# Fitting a nanobody to a HicA family toxin

How does a binder cover greasy side chains when charged and polar groups lie right beside them? That is the problem at this site on a type II toxin-antitoxin system HicA family toxin from an unclassified Dyadobacter. Aromatic and branched residues offer surface to pack against, while their polar neighbors need either water or a partner.

The target sequence: MIVPSDLTGKELLKLCSRHFGYEKTRQVGSHIRATTTINGQHHITIPDHKPIKTNTLRGIVKDIAEHFGKDPKYISEVLFG

The starting nanobody: QVQLQESGGGLVQAGGSLRLSCAASGRLPSDYALGWFRQAPGKEREFVATVLLIIDFPVYADFVKGRFTLSRDNAKNMVYLQMNSLKPEDTAVYYCGALKVRRLSRGGVTADYWGQGTQVTVSS

Numbering runs sequentially along each chain and follows no antibody scheme. All structures and binding outcomes here come from computation, and none has been measured. Every swap is made in the nanobody, and each mutant is compared with the current lead, the best design up to that point.

## Around the target's Thr37 and Ile38

What does p.Val59Thr/p.Lys100Pro do to the starting design? Val59 in CDR2 rests against the target's Ile38, while Lys100 in CDR3 has no lasting contact.

The mutant ranks higher and becomes the current lead. Thr59 lies against the target's Asn39 instead, and Pro100 makes no lasting contact either. Threonine may suit a polar neighbor, or proline may stiffen CDR3, but their effects cannot be separated.

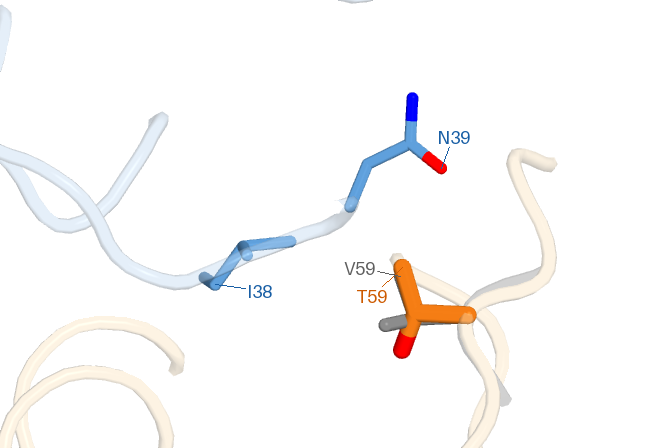
The p.Val59Thr swap near target Ile38 and Asn39, with the old side chain gray, the new one orange and target residues blue. Throughout, dashed lines are the polar contacts of just the one model drawn; the text goes by what most predictions agree on, which may be fewer bonds.

How much does a hydroxyl matter, as in p.Ser105Ala? Ser105 in CDR3 nestles against target Gly21 and Ile38 and hydrogen-bonds with Gly21, Thr36 and Thr37.

Predicted binding is essentially unchanged, and the lead keeps serine. Ala105 retains the packing and the backbone hydrogen bond to Thr37, but the side-chain bonds go, as does the packing of nanobody Arg106 on target Glu23. Perhaps those bonds only repay the cost of taking the hydroxyl out of water.

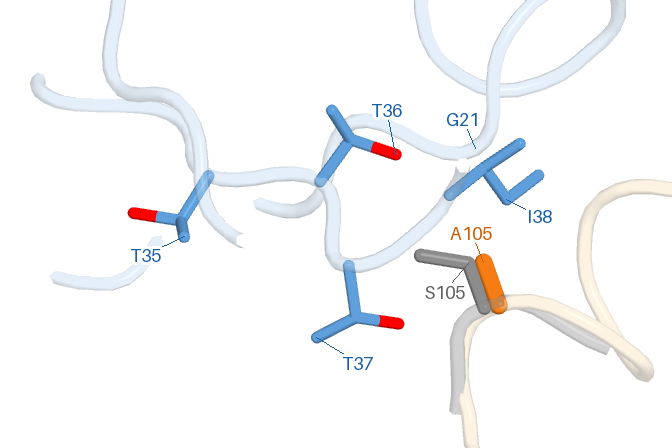
The p.Ser105Ala swap beside target Gly21, Thr36, Thr37 and Ile38.

## The aromatic patch and its borders

What follows from p.Ile55Val/p.Arg102Thr? Ile55 in CDR2 lies against target Phe20, Phe68, Lys70 and Tyr74, with a backbone hydrogen bond to Lys70. Arg102 in CDR3 only grazes target Ser17, Arg18, Gly21 and Glu23.

The mutant ranks far lower, with no reliable placement on the target. Valine may fill the aromatic patch less well, though losing the arginine could matter as much.

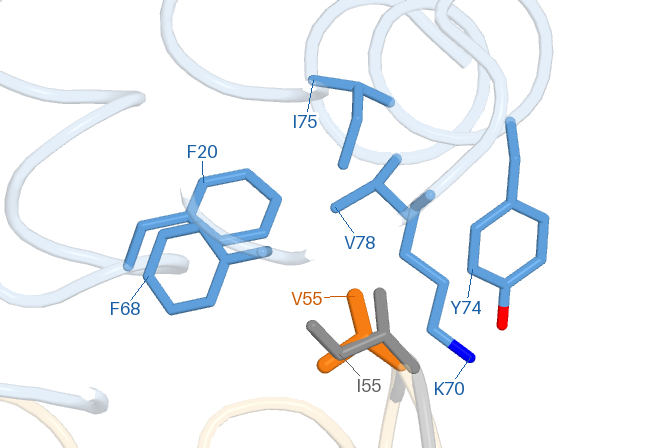
The p.Ile55Val swap among target Phe20, Phe68, Lys70 and Tyr74.

And p.Leu52Val/p.Arg102Gly? Leu52 in CDR2 leans on target Ile38, and Arg102 has the same faint contacts.

The predicted effect is strongly negative, and no convincing complex emerges. Valine may fall short of Ile38, and glycine may loosen CDR3. Both mutants lacking Arg102 fare poorly, but each carries another swap.

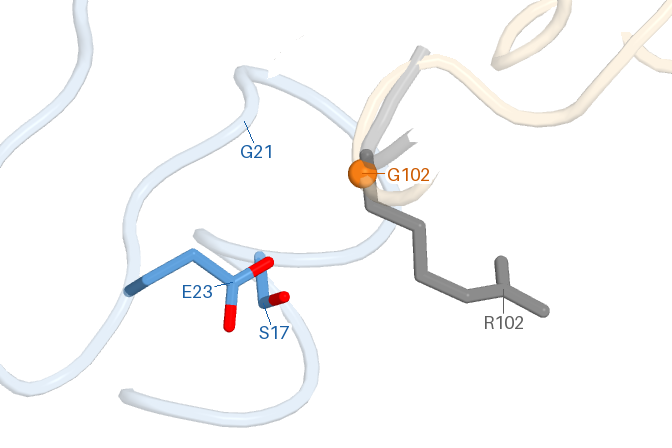
The p.Arg102Gly swap near target Ser17, Gly21 and Glu23.

How does p.Val101Lys fare? Val101 in CDR3 sits against the ring of target Phe20.

This swap alone is computed to be highly unfavorable, leaving the binding arrangement uncertain. A long, charged side chain probably fits badly where a compact hydrocarbon meets an aromatic ring, since burying a charge is costly.

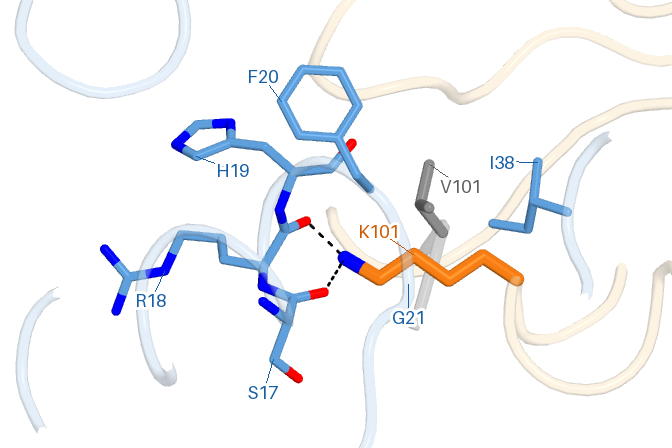
The p.Val101Lys swap near target Phe20, Gly21 and Ile38.

What about p.Asp56Trp/p.Ser105Leu? Asp56 in CDR2 just brushes target Lys70, while Ser105 holds its hydrogen bonds around target Thr37.

Predicted binding is greatly reduced, without a trustworthy pose. Leucine may crowd a spot that accepts serine or alanine, although the large tryptophan could also be responsible.

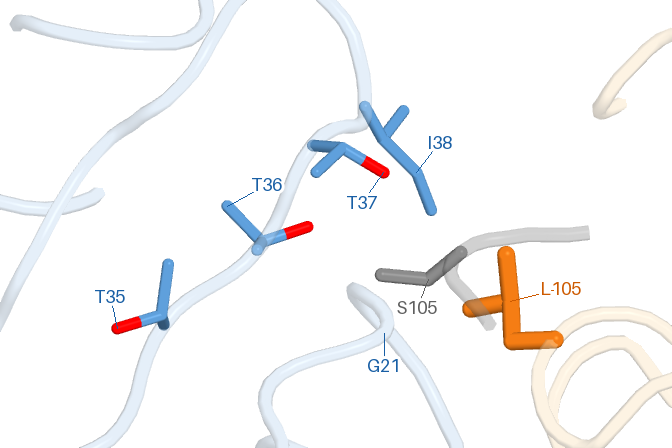
The p.Ser105Leu swap beside target Gly21, Thr36, Thr37 and Ile38.

Where does p.Ile54Met/p.Val101Tyr land? Ile54 in CDR2 touches target Val78 and makes a backbone hydrogen bond to Tyr74, and Val101 meets target Phe20.

It ranks far lower, and its position on the toxin is unresolved. Tyrosine, like lysine, may be too large for position 101, but the more flexible Met54 could contribute.

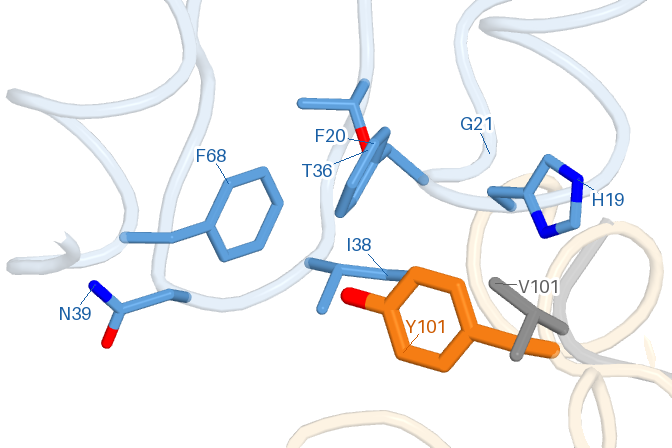
The p.Val101Tyr swap, laid onto the earlier design's pose, near target Phe20, Thr36, Ile38 and Phe68.

## Polar edges near the target's Arg18, Gly21 and Glu23

What happens when an acid moves between loops, in p.Asp31Gly/p.Ser105Asp? Asp31 in CDR1 lies against target Arg18, and Ser105 against target Gly21 and Ile38.

The pair is computed to be very unfavorable and yields no dependable complex. Glycine strips away the side chain facing Arg18, while aspartate may put a poorly hydrated charge near the target's backbone. Either could explain the drop.

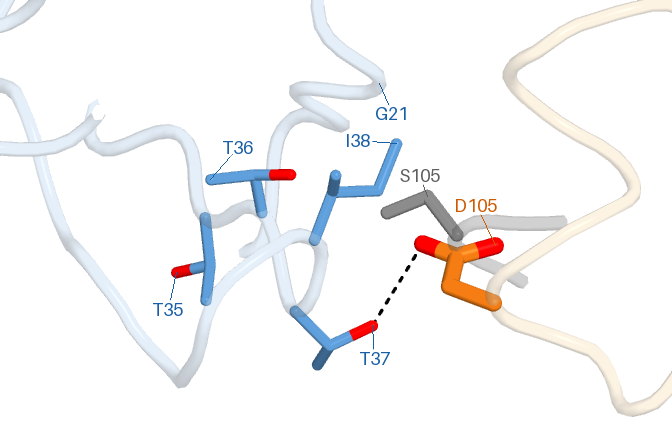
The p.Ser105Asp swap beside target Gly21, Thr36, Thr37 and Ile38.

How do two charged replacements behave in p.Asp31Glu/p.Asp56Arg? Asp31 touches target Arg18, and Asp56 skims target Lys70.

The predicted effect is negative. Glu31 keeps the contact and forms a salt bridge with Arg18, but Arg56 still hardly meets Lys70, and nanobody Phe57 loses its packing there. Repulsion between Arg56 and Lys70 is one possible cause. An added salt bridge does not guarantee a better rank.

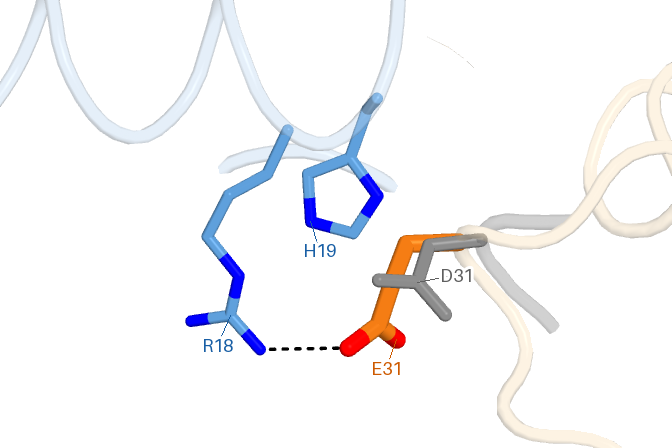
The p.Asp31Glu swap beside target Arg18 and His19.

What comes of p.Ile55Val/p.Ser105Asn? Ile55 covers the target's aromatic patch, and Ser105 bonds to target Gly21, Thr36 and Thr37.

Predicted binding falls steeply, and the pose is unreliable. Both mutants with Val55 now rank far lower, which suggests that isoleucine's extra carbon matters, though asparagine may also be too big for position 105.

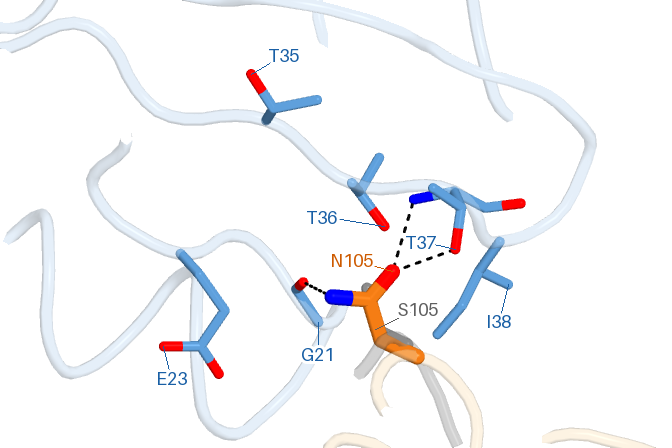
The p.Ser105Asn swap near target Gly21, Glu23, Thr37 and Ile38.

What is the effect of p.Thr59Val/p.Arg106Leu? Thr59 touches target Asn39, while Arg106 in CDR3 packs against target Glu23 and forms a salt bridge with it.

Predicted binding is improved, and both swaps pass into the current lead. Val59 only brushes Ile38 and Asn39, and nanobody Phe57 loses contact with target Lys70. Leu106 still lies against Glu23, and nanobody Arg102 now packs there too, with a salt bridge to Glu23 and a hydrogen bond to target Ser17. One arginine may serve this acid better than two, although neither swap is tested alone.

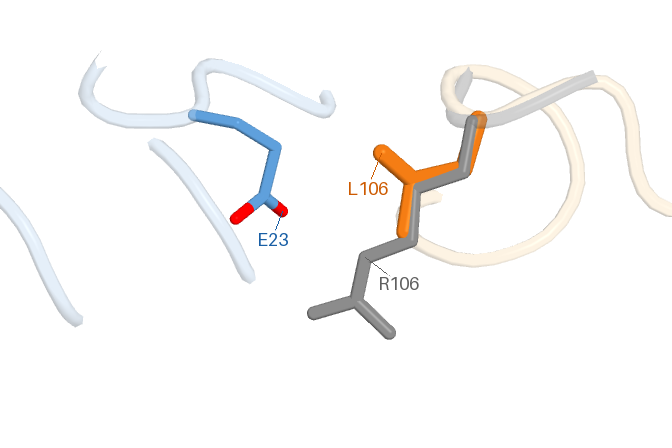
The p.Arg106Leu swap beside target Glu23.

With that arrangement in place, what does p.Asp31Leu/p.Arg102Lys do? Asp31 contacts target Arg18, and Arg102 links target Ser17 and Glu23.

The mutant ranks far lower. Leu31 touches Arg18 and His19 of the target, and nanobody Ile54 also reaches His19. Lys102 lies against Glu23 but makes neither the salt bridge nor the Ser17 bond. Arginine's broad guanidinium group may be needed to reach both, and losing the acid beside Arg18 may add to the cost.

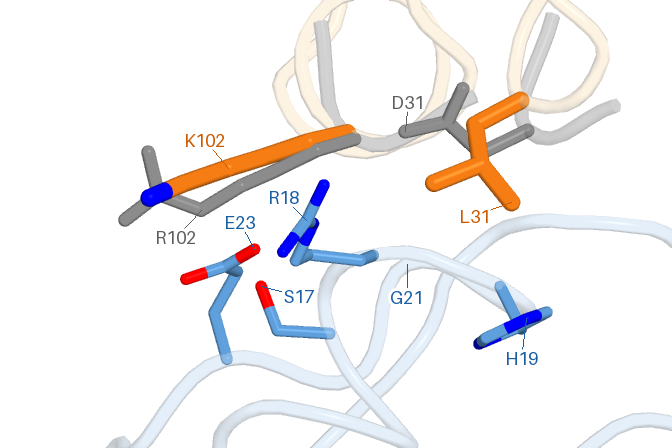
The p.Asp31Leu/p.Arg102Lys swaps near target Ser17, Arg18, His19 and Glu23.

## Packing against the target's Phe20, Ile38 and Phe68

How does the site respond to p.Asp31Tyr/p.Ile55Arg? Asp31 meets target Arg18. In this lead, Ile55 packs against target Phe20 and Phe68, and its backbone bonds to Lys70.

The computed effect is sharply negative, with no credible pose. Arginine would bring a positive charge into a greasy patch next to Lys70, a likely mismatch, but Tyr31 also removes an acid.

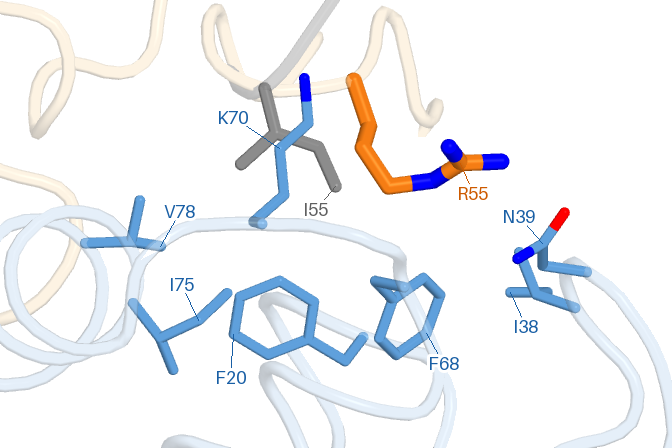
The p.Ile55Arg swap among target Phe20, Phe68, Lys70 and Ile75.

What of p.Asp31Gly/p.Val101Leu? Asp31 still faces target Arg18, while Val101 now touches both Phe20 and Ile38 of the target.

Predicted binding is much reduced, and the nanobody cannot be placed with confidence. Leucine is hydrophobic, so size or shape may be the issue at 101, as with lysine and tyrosine. Gly31, also present in an earlier poor mutant, is an equally possible cause.

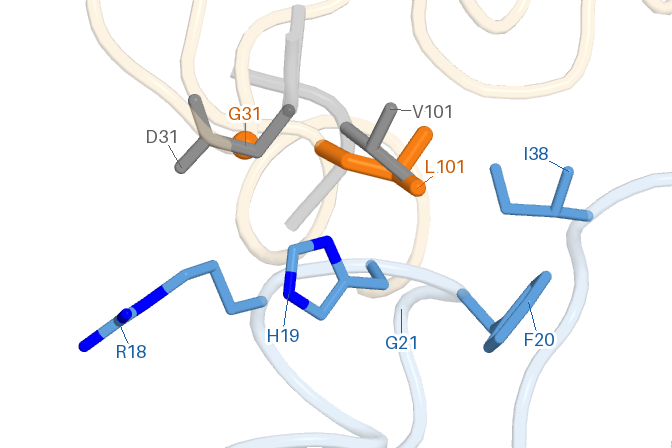
The p.Asp31Gly/p.Val101Leu swaps near target Arg18, Phe20 and Ile38.

What happens with p.Leu52Phe/p.Ser105Gly? Leu52 and Ser105 both touch target Ile38, with the serine also making its hydrogen bonds.

This combination ranks far lower and gives no settled complex. Phenylalanine may overfill position 52, or glycine may give up the packing and backbone restraint that alanine preserves.

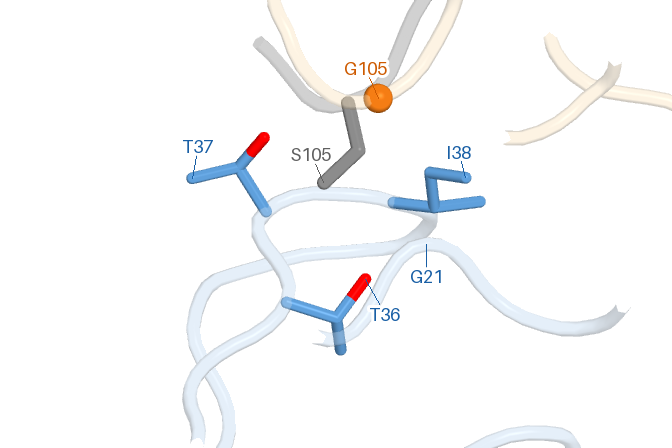
The p.Ser105Gly swap beside target Gly21, Thr36, Thr37 and Ile38.

How does an aliphatic chain compare with a ring in p.Phe57Leu? Phe57 in CDR2 rests on target Asn39 and Phe68.

The swap is computed to be favorable and joins the current lead. Leu57 keeps both contacts and adds target Lys70, while nanobody Val59 gains packing on Asn39 and Leu104 on Ile38. The smaller side chain probably lets the loops settle closer to the target.

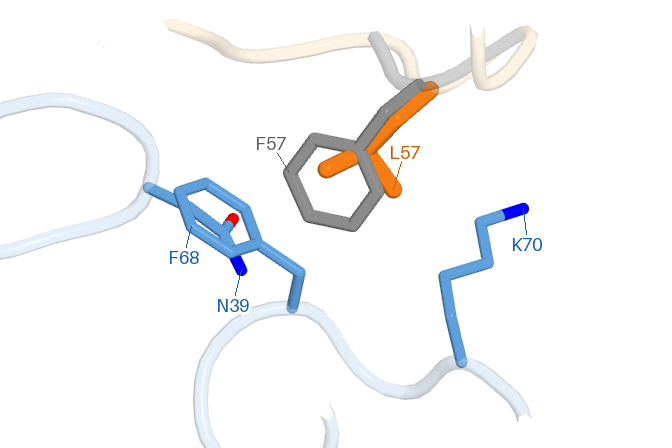
The p.Phe57Leu swap among target Asn39, Phe68 and Lys70.

## What the site asks of a binder

The best design carries p.Phe57Leu/p.Lys100Pro/p.Arg106Leu, with position 59 back at valine. It ranks far higher than the start, and its predicted interface is confident.

Its sequence: QVQLQESGGGLVQAGGSLRLSCAASGRLPSDYALGWFRQAPGKEREFVATVLLIIDLPVYADFVKGRFTLSRDNAKNMVYLQMNSLKPEDTAVYYCGALPVRRLSLGGVTADYWGQGTQVTVSS

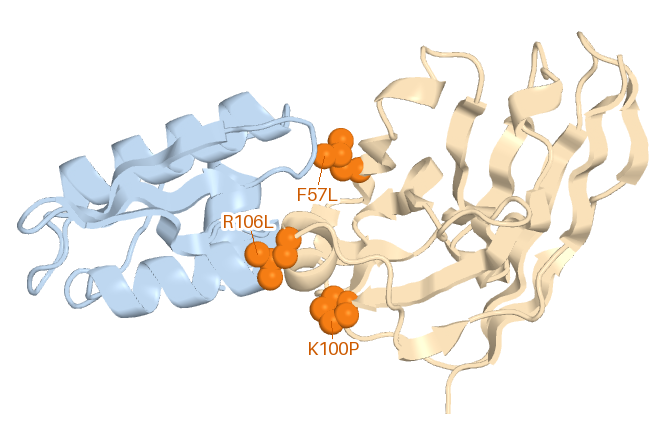
The final complex, with the target pale blue, the nanobody pale orange and side chains that differ from the start as orange spheres.

The predictions favor closely fitted aliphatic side chains at the center. Nanobody Ile55 and Leu57 cover the target's Phe68 and Lys70, with Ile55 also reaching Phe20 and Tyr74. Val101 spans target Phe20 and Ile38, Leu52 and Leu104 flank Ile38, and Ile54 meets Val78. Backbone hydrogen bonds tie these loops to target Thr37, Lys70 and Tyr74. Position 105 appears to want a small side chain, either serine or alanine.

At the edges, the favored design pairs Asp31 with target Arg18, and Arg102 with target Ser17 and Glu23, with Leu106 alongside. Pro100 stays, though its own contribution is unknown.

The clearest swap to avoid is lysine at 101. Evidence from paired swaps also argues against other bulky residues there, resizing Leu52, shortening or charging Ile55, enlarging position 105, and giving up Asp31 or Arg102.